Student: The target is a bacterial Fic family protein, possibly just one domain: MEHTDPDTDPVQKLLYVFREKPEQGIADPMKALGLSHKPTFRRNYLNPALSQGYLERTIPDKPNSPAQKYRLTGKGRQLIH

The starting binder is a nanobody: QVQLVESGGGLVQPGGSLRLSCAASGFTISNYNLYWVRQAPGKGPEWLSHMLRGSSEGKYTDSVKGRFTISRDNAKNTLYLQMNSLKPDDTAVYYCVADKGYYPDEIYWGQGTQVTVSS

This is the structural model for those sequences.
């Protein structure tokens, strides 16, 4: 069961960044969150959001594409309004 | 114009199986993120499983992992939930949900189908 609190949950913090710009790469969200280490961002923020179905890849066929972006799903939007 | 219609619910004994269907009309399901959500009496909604567009892989919450299987038949425009090893705690109304994901007003819910697991 997915349970989140917007003030303390890294995933929910990430989703609020996507609320303002629903489709984007990782650079701007990392900057907004004050993060500079890509593996930490992917492990603690991005990958959990993808796994829980809050974000989706724009190019799912090519997960390592340099053109890859991410966007909110309807589930993600319901979590953050 | 958009419609999701669940079916396949009913009364089943513990340990039994049911297969839920969700027939979609007014849109092509392969272009949407797809979910199963259940709501038991007195509890909040539980998002059980999803299949994101562009993927054939189902994802599951821990309470149903290994027992439930989400699948999609694009030719029939239908989403399925195979439910095995059912328990009384699985008793709920089950909803099919579809979303396009990009804009907030593009999430669609079915009316739900009742599943009751009781001896």
């Amino acid at each position: 069961m997915e349970h989140t609190d917007p003030d303390t949950d890294p995933v929910q913090k990430l989703l609020y960044v996507f609320r303002e710009k629903p489709e984007q790469g990782i650079a701007d969200p990392m900057k907004a969150l004050g993060l500079s280490h890509k593996p930490t961002f992917r492990r603690n923020y991005l990958n959990p959001a993808l796994s829980q179905g809050y974000l989706e890849r724009t190019i799912p066929d090519k997960p390592n594409s340099p053109a890859q972006k991410y966007r909110l799903t309807g589930k993600g939007r319901q979590l953050i309004h | 114009q958009v419609q999701l219609v669940e079916s396949g619910g009913g009364l089943v004994q513990p340990g039994g199986s049911l297969r839920l269907s969700c027939a979609a009309s007014g849109f092509t399901i392969s272009n949407y993120n797809l979910y199963w959500v259940r709501q038991a009496p007195g509890k909040g909604p539980e998002w059980l499983s999803h299949m994101l567009r562009g993927s054939s892989e189902g994802k599951y919450t821990d309470s149903v992992k290994g027992r439930f299987t989400i699948s999609r038949d694009n030719a029939k425009n239908t989403l399925y939930l195979q439910m095995n090893s059912l328990k009384p705690d699985d008793t709920a109304v089950y909803y099919c949900v579809a979303d396009k994901g990009y804009y907030p007003d593009e999430i669609y819910w079915g009316q739900g189908t009742q599943v009751t697991v009781s001896s």

How does it sit?

Tutor: Numbering runs sequentially along each chain, not by an antibody scheme. The binder's N33 hydrogen-bonds to target E56, and its R53 forms a salt bridge there. Binder H50 and L52 lie around target G53, while Y35, W47, D99 and I107 cover the helix carrying G74, K75 and Q78. The backbone of binder G101 and Y102 bonds to target R77. Every structure and binding effect here is computed, not measured.

Student: What does K to N at position 59 do?

Tutor: It is computed to be about neutral, so the starting design remains our reference, the best so far. This CDR2 lysine only grazes target S51, suggesting it contributes little, though the variant's placement is uncertain.

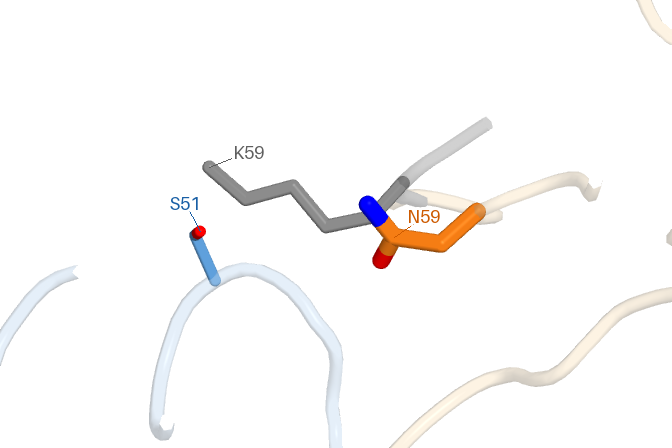
K to N at position 59 near target S51, with the old side chain gray, the new one orange and target residues blue. Throughout, dashed lines are the polar contacts of just the one model drawn; the description keeps to bonds found in a majority of the models.

Student: And Y to T at position 35, with G to A at position 54?

Tutor: The pair is computed to be unfavorable. Binder Y35, in CDR1, rests against target K75, and G54, in CDR2, brushes P60. Threonine may be too short to replace the ring, but the variant has no reliable pose, and either mutation could be responsible.

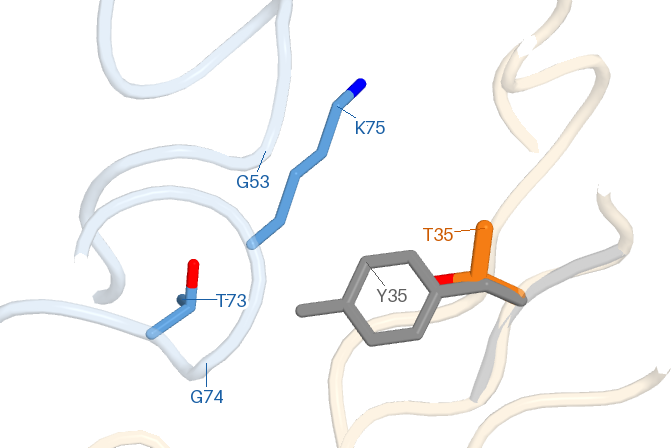
Y to T at position 35, overlaid on the reference pose, with target G53, G74 and K75.

Student: How about N to D at position 33, with G to T at position 54?

Tutor: That is also computed to be unfavorable, with no dependable placement. Aspartate would put a negative charge where CDR1's N33 bonds to the acidic target E56. Repulsion is plausible, but so is a cost for replacing the flexible glycine.

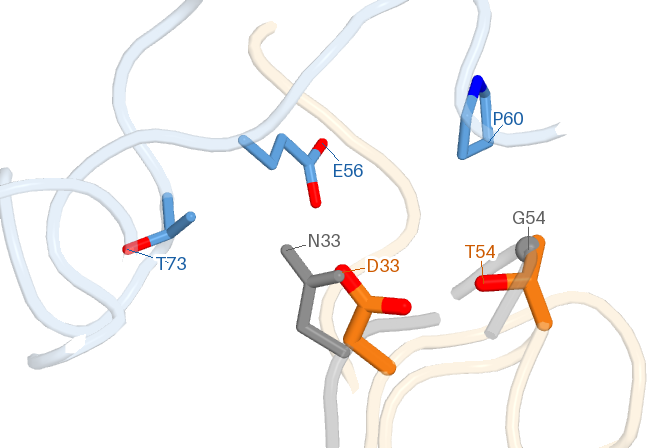
N to D at position 33 and G to T at position 54, with target E56, P60 and T73.

Student: Y to L at position 35, with Y to E at position 102?

Tutor: Together they are computed to be unfavorable. The binder gives up the ring against target K75 and a CDR3 ring against E23, where glutamate could meet a like charge. The pose is too uncertain to tell which matters.

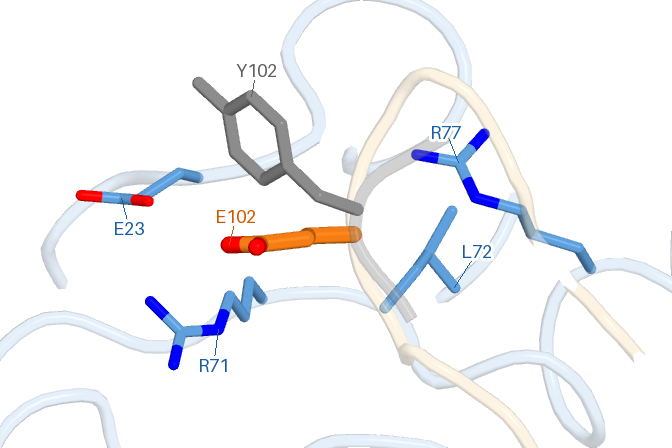
Y to E at position 102, overlaid on the reference pose, with target E23, R71 and R77.

Student: G to M at position 101, with Y to W at position 103?

Tutor: This variant is computed to be unfavorable. In the reference, G101 bonds through its backbone to target R77, which Y103 skims. Extra bulk might crowd CDR3, though no trustworthy pose confirms that.

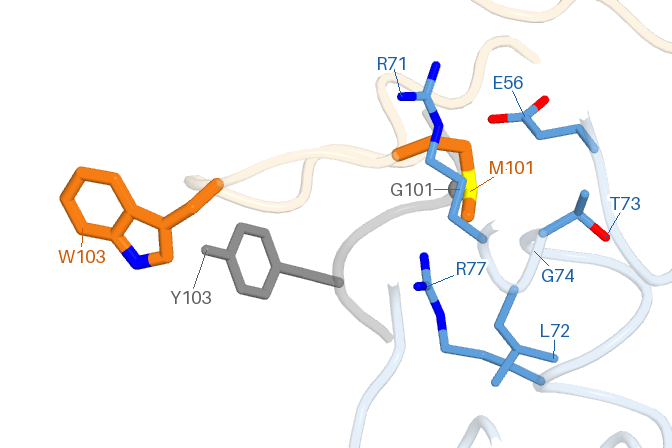
G to M at position 101 and Y to W at position 103, with target R71, G74 and R77.

Student: K to G at position 100, with E to P at position 106?

Tutor: These are computed to be favorable, and the variant becomes the reference. Neither old CDR3 residue touches the target consistently, nor does the glycine, and the proline merely grazes target R77. Contacts don't explain the gain; loop shape might.

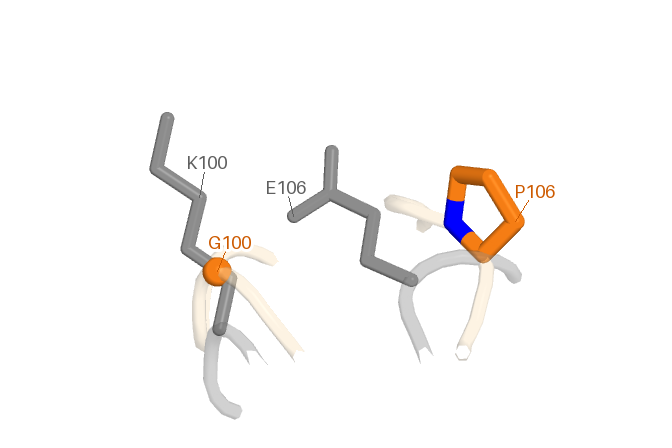
K to G at position 100 and E to P at position 106, with no target residue near enough to draw.

Student: What about D to S at position 105?

Tutor: It is computed to be favorable and carries forward. The aspartate only brushes target R77, whereas the serine bonds to it through its backbone. In CDR2, binder H50 and R53 gain hydrogen bonds to the backbone of target S51 and R57, and L52 settles against G53 again. A small neutral residue may let the whole binder seat better.

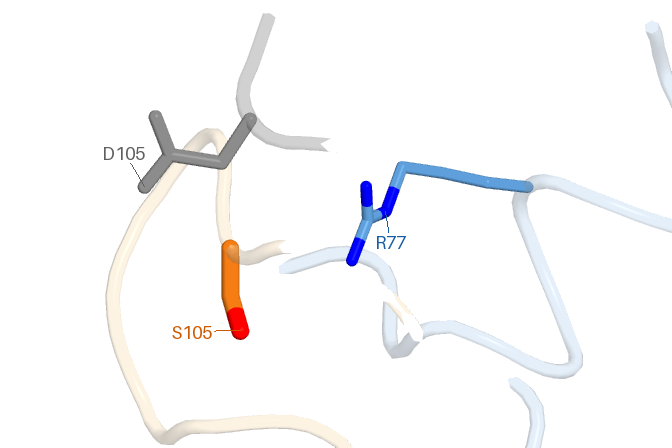
D to S at position 105, with target R77.

Student: S to L at position 105, with I to L at position 107?

Tutor: That combination is computed to be strongly unfavorable. Binder L105 keeps the backbone bond to target R77, and L107 still meets G74 and Q78. Yet CDR2 loses its bonds to target S51 and R57 and its contact with P60, suggesting that one or both leucines shift the binder.

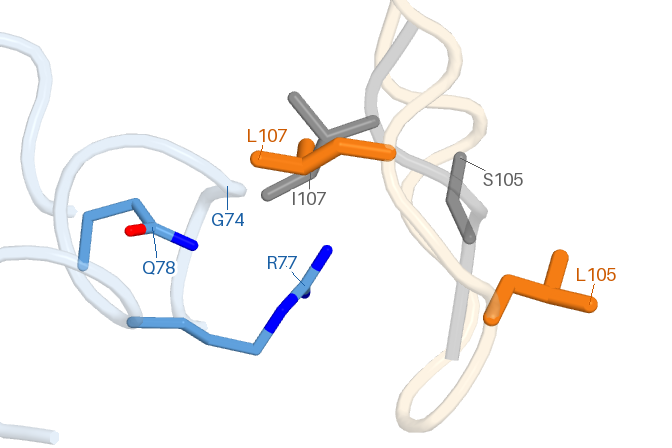
S to L at position 105 and I to L at position 107, with target G74, R77 and Q78.

Student: Y to F at position 35, with L to I at position 52?

Tutor: Computed to be favorable, this pair enters the reference. Phenylalanine keeps a ring against target K75 without the hydroxyl, and isoleucine touches E56 as well as G53. A closer nonpolar fit could explain it, but neither mutation can take sole credit.

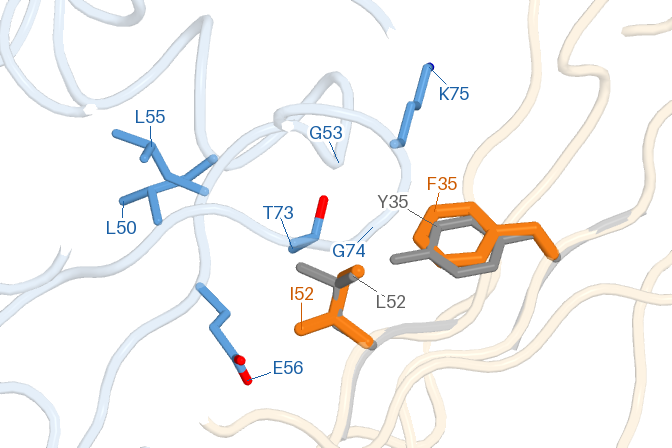
Y to F at position 35 and L to I at position 52, with target G53, E56 and K75.

Student: N to K at position 33, with Y to I at position 102?

Tutor: The effect is computed to be strongly unfavorable, and the placement becomes unreliable. Binder Y102 by now only skims target E56 and R71, while N33 still bonds to E56. Lysine complements that charge but may be too long, and isoleucine may also cost something.

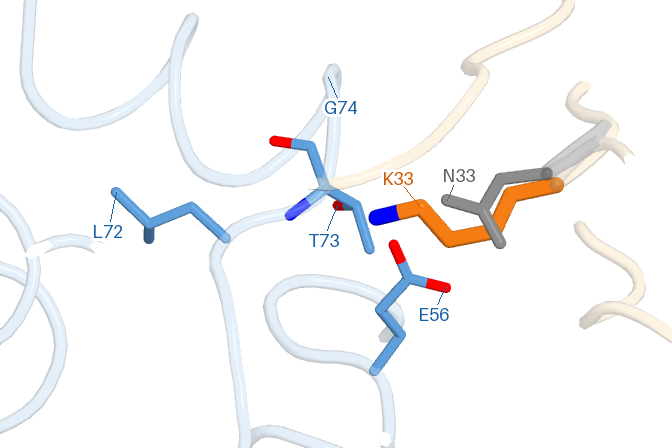
N to K at position 33, overlaid on the reference pose, with target E56, T73 and G74.

Student: H to S at position 50?

Tutor: By itself, it is computed to be highly unfavorable. The histidine bonds to the backbone of target S51 and lies against Q52 and G53. Serine is probably too short for both jobs, and no convincing pose emerges.

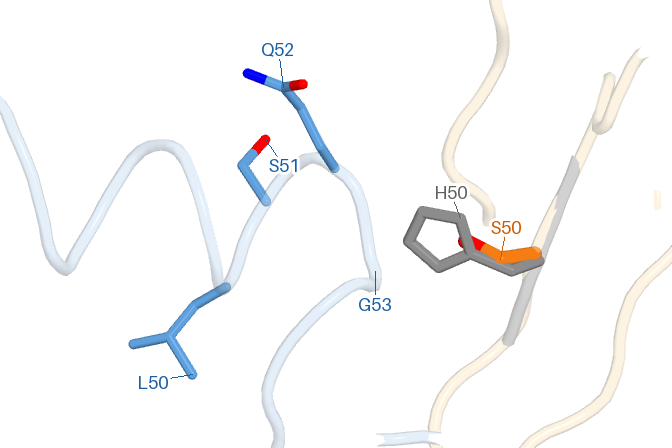
H to S at position 50, overlaid on the reference pose, with target S51, Q52 and G53.

Student: F to Y at position 35, with P to N at position 104?

Tutor: This pairing is computed to be unfavorable. Either ring meets target K75, and either residue at 104 grazes R77, but binder Y103 loses its packing against R77. Proline may brace CDR3, though the restored hydroxyl could matter too.

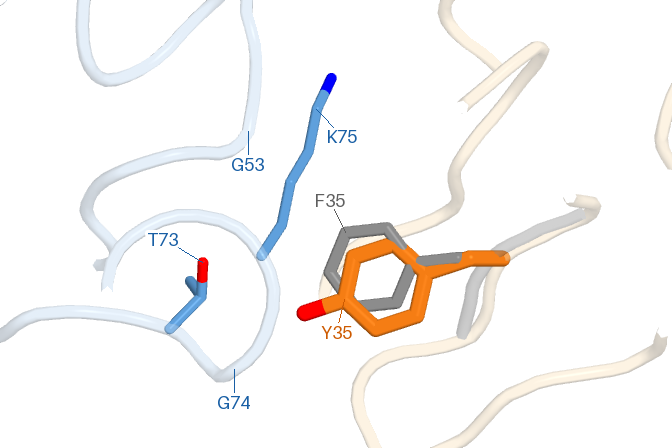
F to Y at position 35, with target G53, G74 and K75.

Student: I to V at position 107?

Tutor: The swap is computed to be unfavorable. Isoleucine nestles against target G74, R77 and Q78, while valine, one carbon smaller, only brushes G74 and R77. That extra reach seems useful.

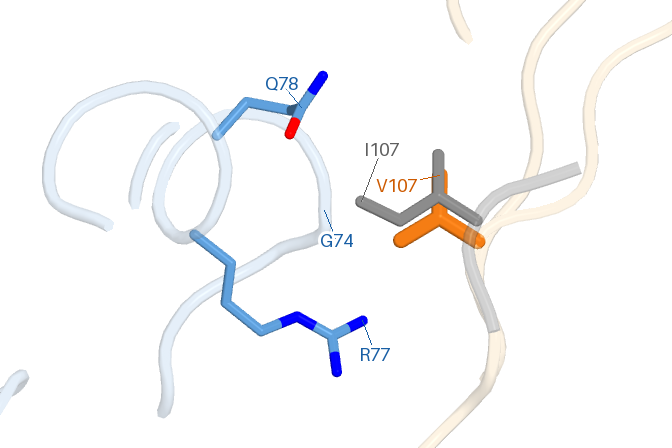
I to V at position 107, with target G74, R77 and Q78.

Student: D to A at position 99, with G to W at position 101?

Tutor: They are computed to be very unfavorable, leaving the pose unresolved. Though near the like-charged target E56, D99 rests on T73 and G74, bonds to G74's backbone and forms a salt bridge with R77. Alanine cannot supply those polar interactions. Tryptophan might also disturb G101's backbone bond, now to target R71.

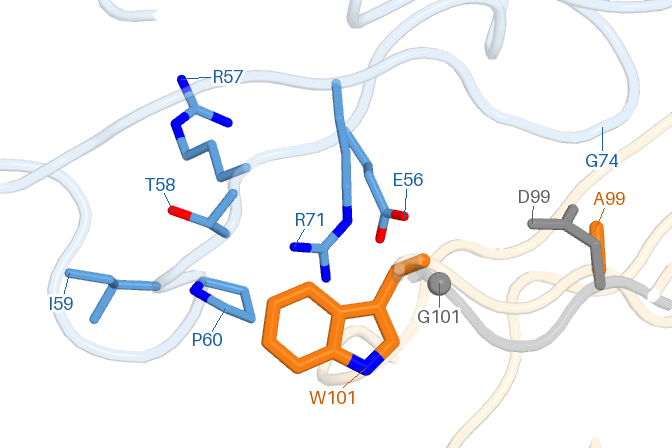
D to A at position 99 and G to W at position 101, overlaid on the reference pose, with target E56, R71 and G74.

Student: S to T at position 105?

Tutor: That is computed to be essentially neutral, so serine stays. The backbone bond to target R77 persists, and the added methyl appears tolerated.

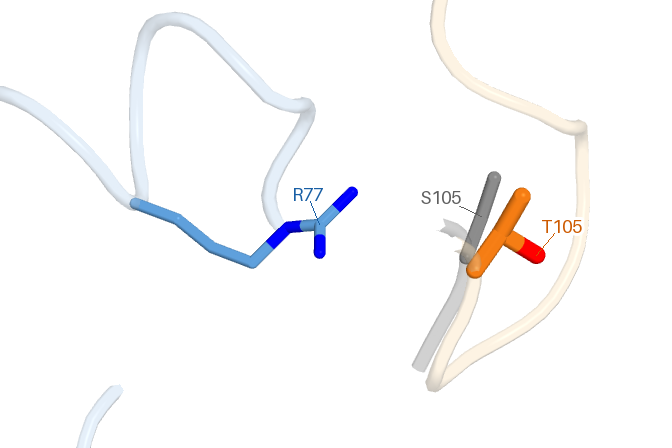
S to T at position 105, with target R77.

Student: R to Q at position 53?

Tutor: This mutation is computed to be sharply unfavorable, with no credible placement. Arginine forms a salt bridge with target E56 and bonds to R57's backbone. Glutamine is shorter and uncharged, and that loss apparently outweighs any relief from repulsion by target R71.

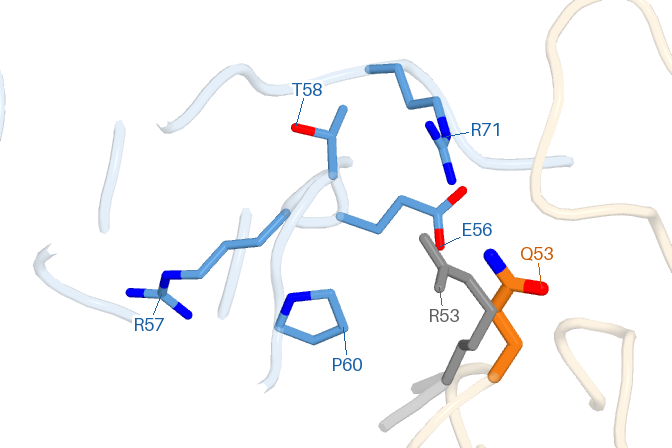
R to Q at position 53, with target E56, R57 and R71.

Student: Y to S at position 102?

Tutor: It is computed to be favorable and joins the reference. The tyrosine only skims target E56 and R71, and serine makes no lasting contact. Binder Y103, however, moves from target R77 to R71, so trimming one ring may make room for its neighbor.

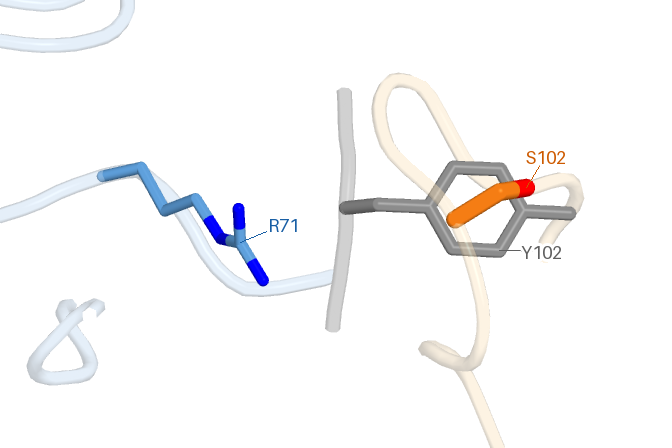
Y to S at position 102, with target R71.

Student: Which design is best overall?

Tutor: That variant, which is predicted to be far better than the start and has a confidently modelled interface. It carries F35, I52, G100, S102, S105 and P106: QVQLVESGGGLVQPGGSLRLSCAASGFTISNYNLFWVRQAPGKGPEWLSHMIRGSSEGKYTDSVKGRFTISRDNAKNTLYLQMNSLKPDDTAVYYCVADGGSYPSPIYWGQGTQVTVSS

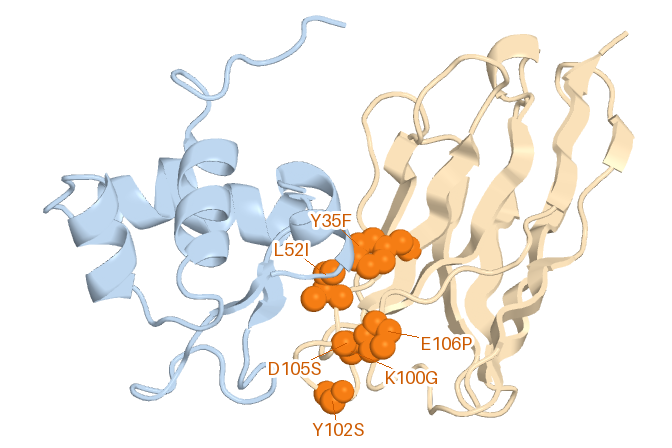
The final complex, with the target pale blue, the binder pale orange and the changed side chains as orange spheres.

Student: So what does this target want from a binder?

Tutor: The predictions most clearly favor histidine at binder position 50, for the target backbone around S51, and arginine at 53, for E56 and R57. Isoleucine at 107 suits the helix at G74 and Q78. Serine or threonine works at 105 beside target R77, and serine at 102, with Y103 against target P22 and R71.

With less certainty, since they change only in pairs, the predictions favor a neutral amide at 33, phenylalanine at 35, isoleucine at 52, aspartate at 99, glycines at 54, 100 and 101, and prolines at 104 and 106. W47 lies against target K75 and Q78 but is never varied.

They disfavor shortening the side chains at 50, 53 or 107 and, more tentatively, charging position 33, losing the ring at 35, adding bulk at 101 or placing leucines at both 105 and 107.